Engineer: How does a small protein grip a helical surface where greasy side chains lie among charged ones? It has to shield the first kind from water without leaving the second buried and unpaired. The target here is an RNA polymerase sigma-70 region 2 domain-containing protein from a Flavobacteriales bacterium, possibly just one domain of it.

The target sequence is: MSDQELLEGLRAHDRKVVERVYELVRPGLIKYVRDNSGTRDEALDIIQEAMLVAYLHITGPDFALTSALGTYVQGIGRNLWLKHLERYKKRYTPESHLRRSDNEA

The starting minibinder, 74 residues long, is: KIKSIIFNWPDAIKKLLERIKDIDDDDKKKIQKLIDKIQKVVKNTDDEDVLKDLKKELAKLLRKLFKLFLIIDD

A model of the two together, with the target as the first chain:
């Protein structure tokens, strides 16, 4: 299935295309999340969110696909996982905390 | 800004809602009325605290509806 067919299917809410895109990105995102301090269940959540974000971008007025669609969705998922890790670090505060030393410099 | 990020989300929710087969007509109508109200507020305010709250509510609803639409066998 071509990238154009995948794109058009996502825009049309074609369940078979949505499932095809999910299967394209699933192994890579599971591996990425598990290699980066996550669980398989967290990876599955990330994949669903990545597909939602991609869907919202694809239906936007200025979307232009510049890579393979699977690569595009996988990139979104990796960025979502990195943001998740940033939020986790902020919620877990060690005994000492860091201050910005250049606040008024 | 938050306004530009969420501007198209109400329309995306309406489209997803039309594609979910196993939703009761009364629940569909309630969600459509809520989304119409949120869409009007998004268009008519620049208050970032209000928009941040609306983003949170829209994201929660989008996530639930997209999960129902996706229904992946486990």
């Amino acid at each position: 299935m071509s990238d154009q067919e995948l794109l058009e299917g996502l825009r049309a809410h074609d369940r078979k295309v949505v499932e095809r895109v999910y299967e394209l990105v699933r192994p890579g995102l599971i591996k990425y999340v598990r290699d980066n301090s996550g669980t398989r269940d967290e990876a599955l959540d990330i994949i669903q969110e990545a597909m939602l974000v991609a869907y919202l971008h694809i239906t936007g007025p200025d979307f232009a696909l510049t890579s393979a669609l699977g690569t595009y969705v996988q990139g979104i998922g990796r960025n979502l996982w990195l943001k998740h890790l940033e939020r986790y670090k902020k919620r877990y505060t060690p005994e000492s905390h860091l201050r910005r030393s250049d606040n008024e410099a | 800004k938050i306004k530009s990020i969420i501007f198209n989300w109400p329309d995306a929710i309406k489209k997803l809602l039309e594609r979910i087969k196993d939703i009761d007509d009364d629940d569909k109508k309630k969600i459509q009325k809520l989304i119409d109200k949120i869409q009007k507020v998004v268009k008519n305010t620049d208050d970032e605290d209000v928009l941040k709250d609306l983003k949170k509510e829209l994201a929660k609803l989008l996530r639930k509806l997209f999960k129902l639409f996706l229904i992946i066998d486990d």

Analyst: None of these binders has been made or assayed, so all structures and binding effects are predictions. Each step is compared with the parent sequence, meaning the best binder so far. The starting design has no reliable placement on the target.

Engineer: What does tyrosine in place of Leu70 do, in the loop after the binder's third helix?

Analyst: It is predicted to impair binding. Tyrosine brings a ring and a hydroxyl, but neither version docks convincingly, so there are no contacts to explain the result. Leucine stays.

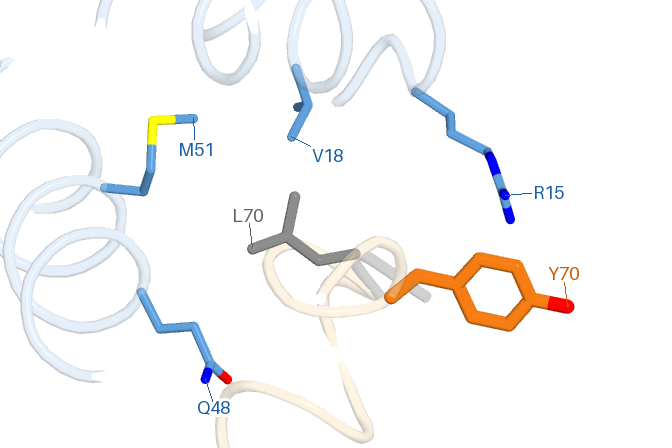
Tyrosine (orange) in place of Leu70 (gray), with target residues Arg15, Val18, Gln48 and Met51 in blue. These views use one predicted model apiece and draw its polar contacts as dashes; the text follows the consensus of the predictions, so the two can differ.

Engineer: And tyrosine in place of Phe66, within helix 3?

Analyst: Computed binding goes down, and phenylalanine is kept. The substitution adds only a hydroxyl, but with both placements uncertain, its surroundings are unknown.

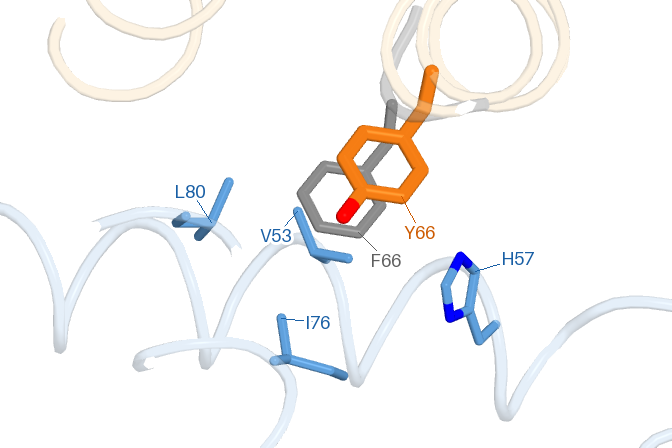
Tyrosine in place of Phe66, with the old binder overlaid on the new pose and target Val53, His57, Ile76 and Leu80 drawn.

Engineer: What about alanine in place of Leu70?

Analyst: The predicted effect is negative. Trimming this side chain to a methyl loses out, as enlarging it does, again without a trustworthy structure to say why. The starting design remains the parent sequence.

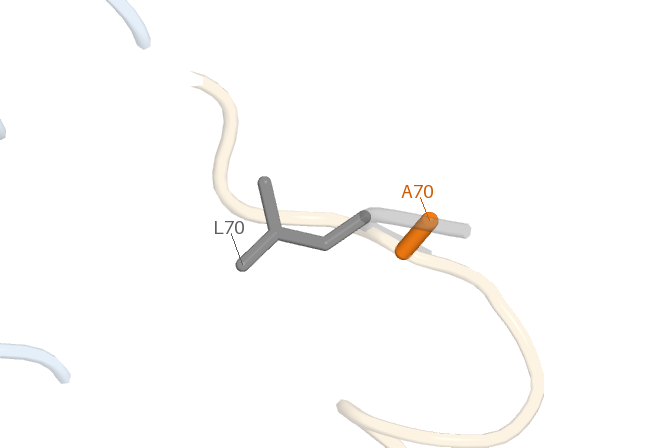
Alanine in place of Leu70, with the old binder overlaid on the new pose and no target residue near enough to draw.

Engineer: In helix 1, how does lysine in place of Arg19 fare?

Analyst: It is predicted to improve binding and is carried forward. The binder now takes a definite position, with Lys19 against target His13. Both side chains are positive, so the difference may lie in how a small amine and a broad guanidinium fit in this particular sequence. Without a dependable earlier structure, that is a guess.

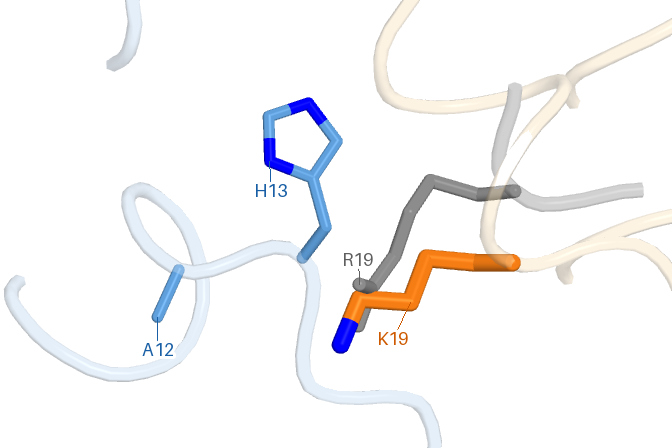
Lysine in place of Arg19, beside target Ala12 and His13.

Engineer: With Lys19 present, what comes of tyrosine in place of Phe66?

Analyst: Computed binding goes down sharply. In the parent sequence, Phe66 nestles among target Val18, Met51, Leu52 and Tyr55, whereas the variant has no clear docking position. A hydroxyl probably pays for shedding water in such a nonpolar pocket, and it may crowd the pocket too.

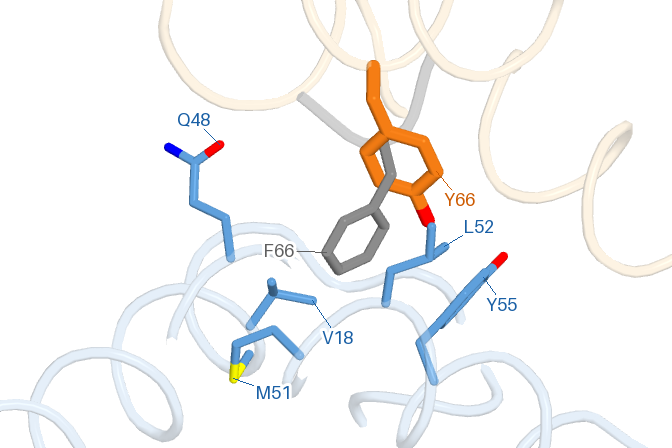
Tyrosine in place of Phe66, overlaid on the earlier pose among target Val18, Gln48, Met51, Leu52 and Tyr55.

Engineer: One helical turn earlier, what does valine in place of Leu62 do?

Analyst: The predicted effect is strongly negative. Leu62 lies against target Leu52 and Leu56, and with valine the binder's placement becomes uncertain. Valine is shorter and less comfortable in a helix, so it may both fall short of those leucines and unsettle helix 3.

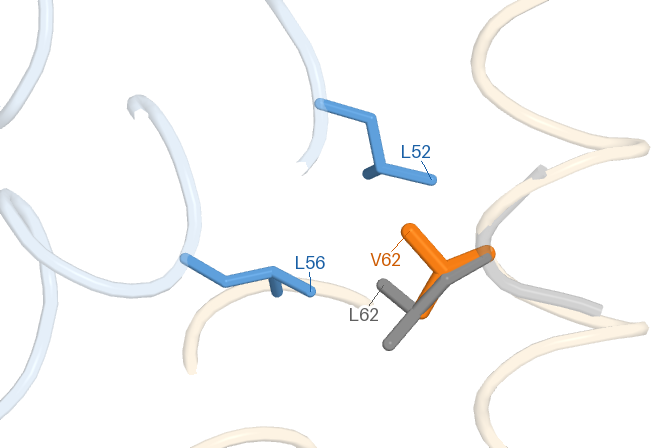
Valine in place of Leu62, overlaid on the earlier pose next to target Leu52 and Leu56.

Engineer: And next door, tryptophan in place of Arg63?

Analyst: That is predicted to impair binding severely. Arg63 forms a salt bridge with target Glu49 and leans on target Leu52, while the variant finds no convincing fit. A rigid, uncharged indole is plausibly a poor match for a spot beside a carboxylate.

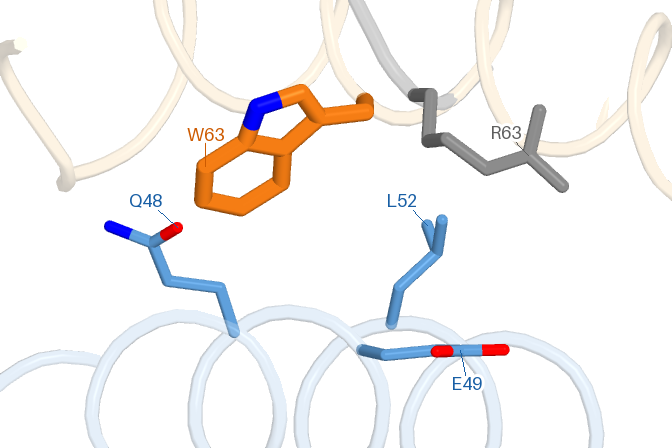
Tryptophan in place of Arg63, near target Gln48, Glu49 and Leu52.

Engineer: How about lysine in place of Arg63?

Analyst: Computed binding goes up, and Lys63 joins the parent sequence. It still touches target Leu52, though the salt bridge to Glu49 is gone. Elsewhere, binder Leu70 gains contact with target Glu19, and binder Asn8 loses a hydrogen bond to the backbone of target Thr59. The bridge therefore looks dispensable, and tryptophan's trouble more likely comes from its bulk or from removing the positive charge.

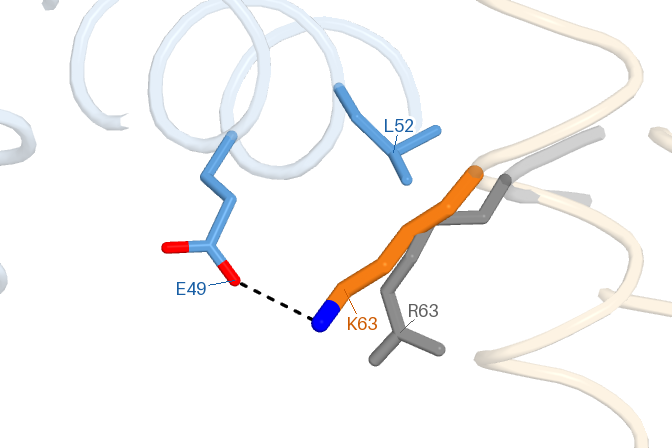
Lysine in place of Arg63, with target Glu49 and Leu52.

Engineer: On that background, what happens with tyrosine in place of Phe66?

Analyst: The predicted effect is large and negative. Tyr66 still meets target Met51 and Leu52 but loses Val18 and Tyr55. Other contacts shift too: binder Leu16 moves from target Tyr55 to His13, and binder Leu70 from target Glu19 to Gln48. The hydroxyl seems to keep the ring from seating fully, disturbing the wider interface.

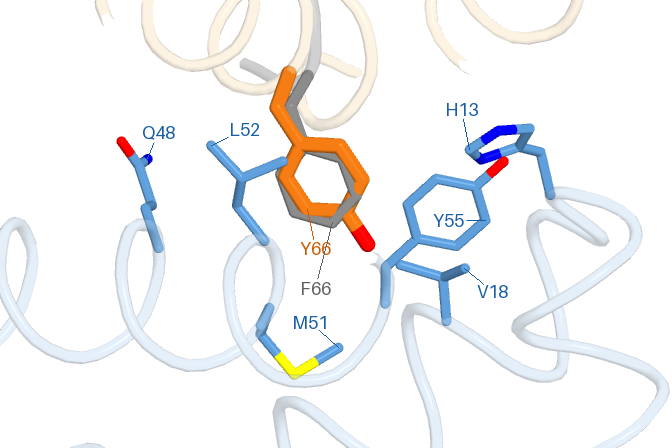
Tyrosine in place of Phe66, with target residues including Val18, Met51, Leu52 and Tyr55.

Engineer: What does tyrosine in place of Ala59 do, earlier in helix 3?

Analyst: It is predicted to improve binding. Alanine makes no lasting contact, whereas Tyr59 rests against target Glu49 and Leu52 and hydrogen-bonds to that glutamate. The gain likely comes from extending the interface where the ring has a surface to cover and a polar partner is at hand. Binder Asp73 loses its salt bridge to target Arg15, apparently an affordable cost. The parent sequence now carries Lys19, Tyr59 and Lys63.

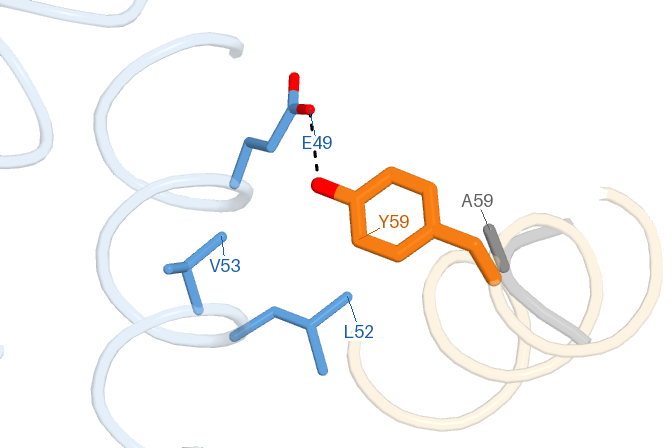
Tyrosine in place of Ala59, beside target Glu49, Leu52 and Val53.

Engineer: And isoleucine in place of Phe66?

Analyst: Computed binding goes down steeply, and the binder can no longer be placed with confidence. Isoleucine is nonpolar but short and branched, which suggests that the target pocket between Val18 and Tyr55 selects for shape as well as greasiness.

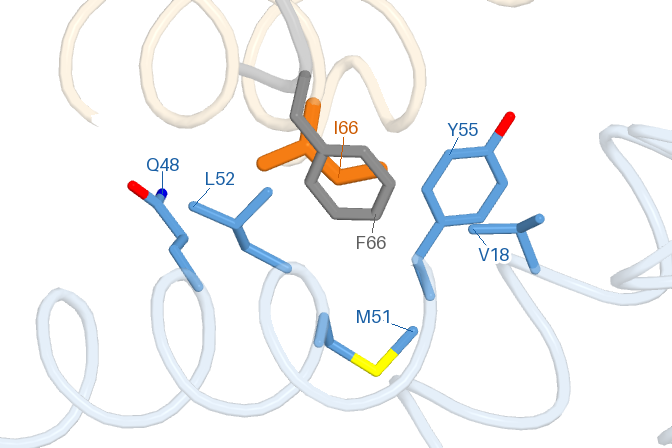
Isoleucine in place of Phe66, among target Val18, Gln48, Met51, Leu52 and Tyr55.

Engineer: At the end of helix 3, what about tyrosine in place of Phe69?

Analyst: This step is predicted to impair binding. Both rings touch target Arg15 and Val18, and both residues hydrogen-bond to Arg15 through their own backbone. Tyrosine even adds a hydrogen bond to the backbone of target His13, so the contacts don't account for the loss. Perhaps the new bond fails to repay the cost of taking the hydroxyl out of water.

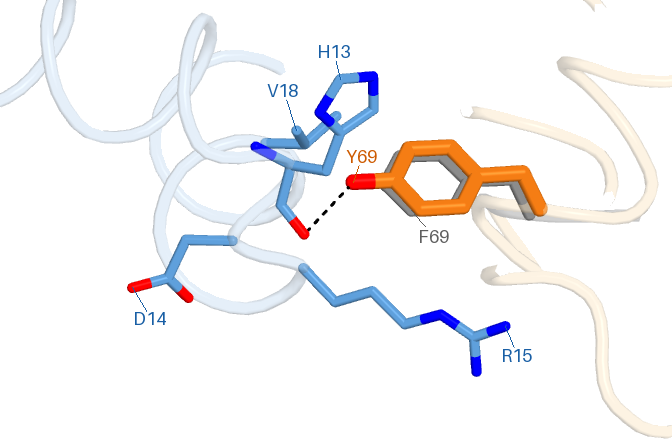
Tyrosine in place of Phe69, near target His13, Asp14, Arg15 and Val18.

Engineer: How does aspartate in place of Leu70 fare?

Analyst: The predicted effect is strongly negative. Leu70 covers target Val18, Glu19 and Tyr22, and the variant has no dependable binding position. Aspartate removes nonpolar surface and would put a negative charge near that glutamate, and both changes probably contribute.

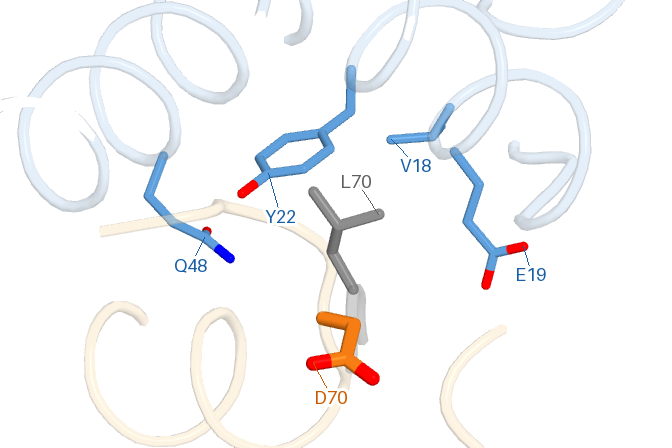
Aspartate in place of Leu70, overlaid on the earlier pose with target Val18, Glu19, Tyr22 and Gln48.

Engineer: What comes of histidine in place of Phe66?

Analyst: Computed binding goes down, though less than with isoleucine. His66 holds on to target Met51 and Leu52 but lets go of Val18 and Tyr55. Helix 1 contacts also rearrange, with binder Lys15 leaving target His13 and binder Leu16 trading target Tyr55 for His13. A flat ring may partly mimic phenylalanine, while being too small and polar to fill its role.

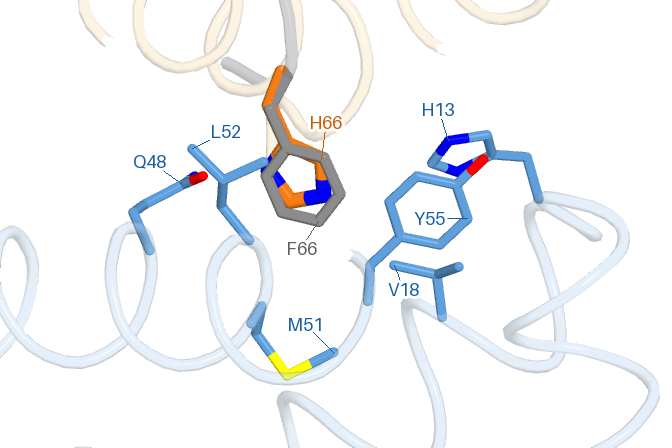
Histidine in place of Phe66, with target residues including His13, Val18, Met51, Leu52 and Tyr55.

Engineer: And leucine in place of Phe69?

Analyst: It is predicted to impair binding greatly. Leucine still touches target Arg15, but the backbone hydrogen bond to it disappears, along with the contact to target Val18. Binder Leu16 picks up target His13, evidently without compensating. The ring's breadth seems necessary to span Arg15 and Val18.

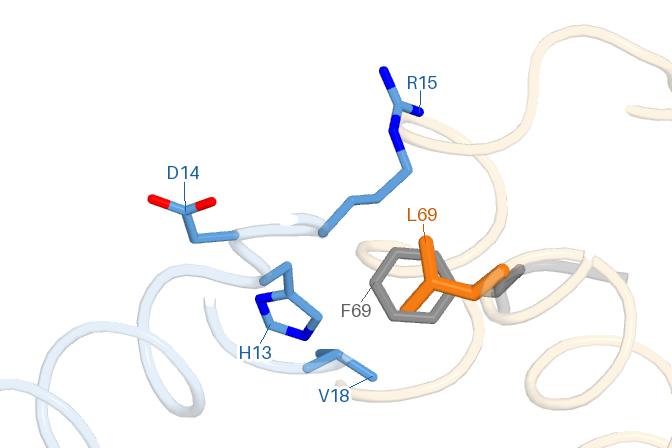
Leucine in place of Phe69, near target His13, Asp14, Arg15 and Val18.

Engineer: What about leucine in place of Phe66?

Analyst: Computed binding goes down a long way, so the parent sequence stands. Phenylalanine's seat among target Val18, Met51, Leu52 and Tyr55 gives way to an uncertain placement. Leucine suits helices well, so the likelier problem, shared with isoleucine, is the missing ring.

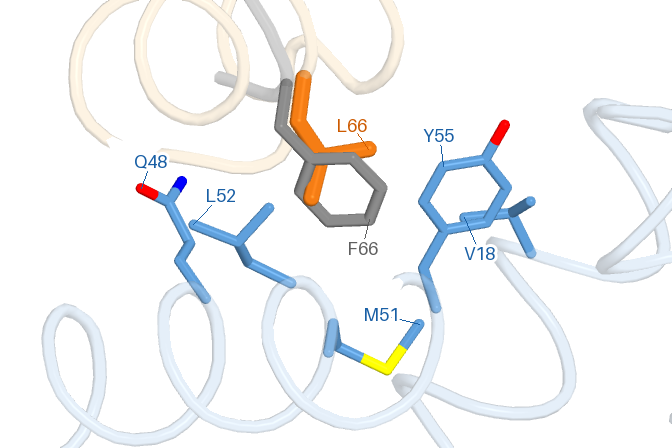
Leucine in place of Phe66, among target Val18, Gln48, Met51, Leu52 and Tyr55.

Engineer: What happens when one step combines serine in place of Asn8 and arginine in place of Lys19, both in helix 1, with proline in place of Ile71 in the loop?

Analyst: The predicted effect is positive, and all three are kept. Ser8 only grazes target Gly60 and Pro61, as asparagine does. Arg19 stays against target His13 and hydrogen-bonds to its backbone, while the bond from Lys19's backbone to target Arg15 is lost. Pro71 gives up isoleucine's faint contacts with target Arg15 and Glu19, and neighbouring binder Ile72 shifts from target Glu19 to Gln48.

Proline may stiffen and redirect the loop, but no single substitution can take the credit. Arginine's return does suggest that lysine's earlier advantage depends on the surrounding sequence.

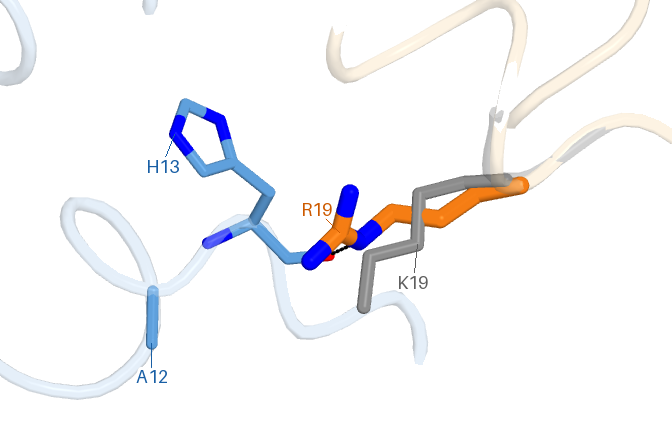
Arginine in place of Lys19, beside target Ala12 and His13.

Engineer: Which design is best overall?

Analyst: That one, with this sequence: KIKSIIFSWPDAIKKLLERIKDIDDDDKKKIQKLIDKIQKVVKNTDDEDVLKDLKKELYKLLKKLFKLFLPIDD

It differs from the start by Ser8, Tyr59, Lys63 and Pro71. Its predicted binding is far better, and its interface is modelled with confidence.

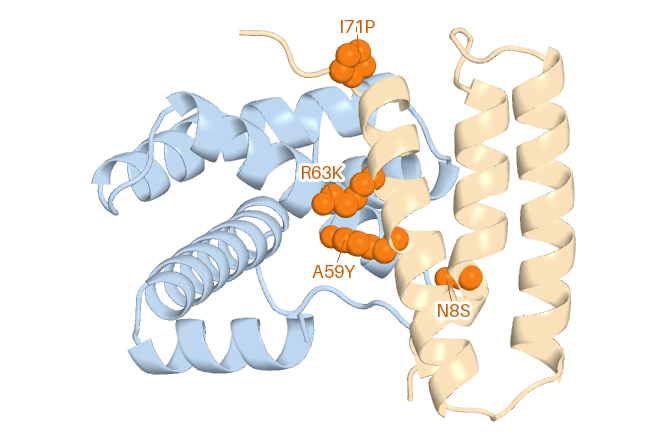
The whole final complex, with the target pale blue, the binder pale orange and side chains that differ from the start as orange spheres.

Engineer: So what does this target want from a binder?

Analyst: The predictions favor a nonpolar core of well-matched shapes. Binder Phe66 sits against target Met51, Leu52 and Tyr55, and Phe69 spans target Arg15 and Val18. Leucines flank them, Leu62 on target Leu52 and Leu56, and Leu70 on target Val18 and Glu19.

Around that core, they favor tyrosine at binder position 59, hydrogen-bonded to target Glu49, and a flexible, positive side chain at 63, preferably lysine. Position 19 can meet target His13 with lysine or arginine, depending on context. Binder Trp9 and Leu16 cover target Leu56 and Tyr55, and binder Asp74 pairs with target Arg40 despite lying near target Asp41, though no step probes those positions.

The predictions argue against replacing either core phenylalanine, even with tyrosine, and against shortening Leu62, putting a bulky ring at 63 or placing an acid at 70. They also caution against judging a design by its polar contacts alone, since computed binding can go down with an added hydrogen bond and up with a lost salt bridge.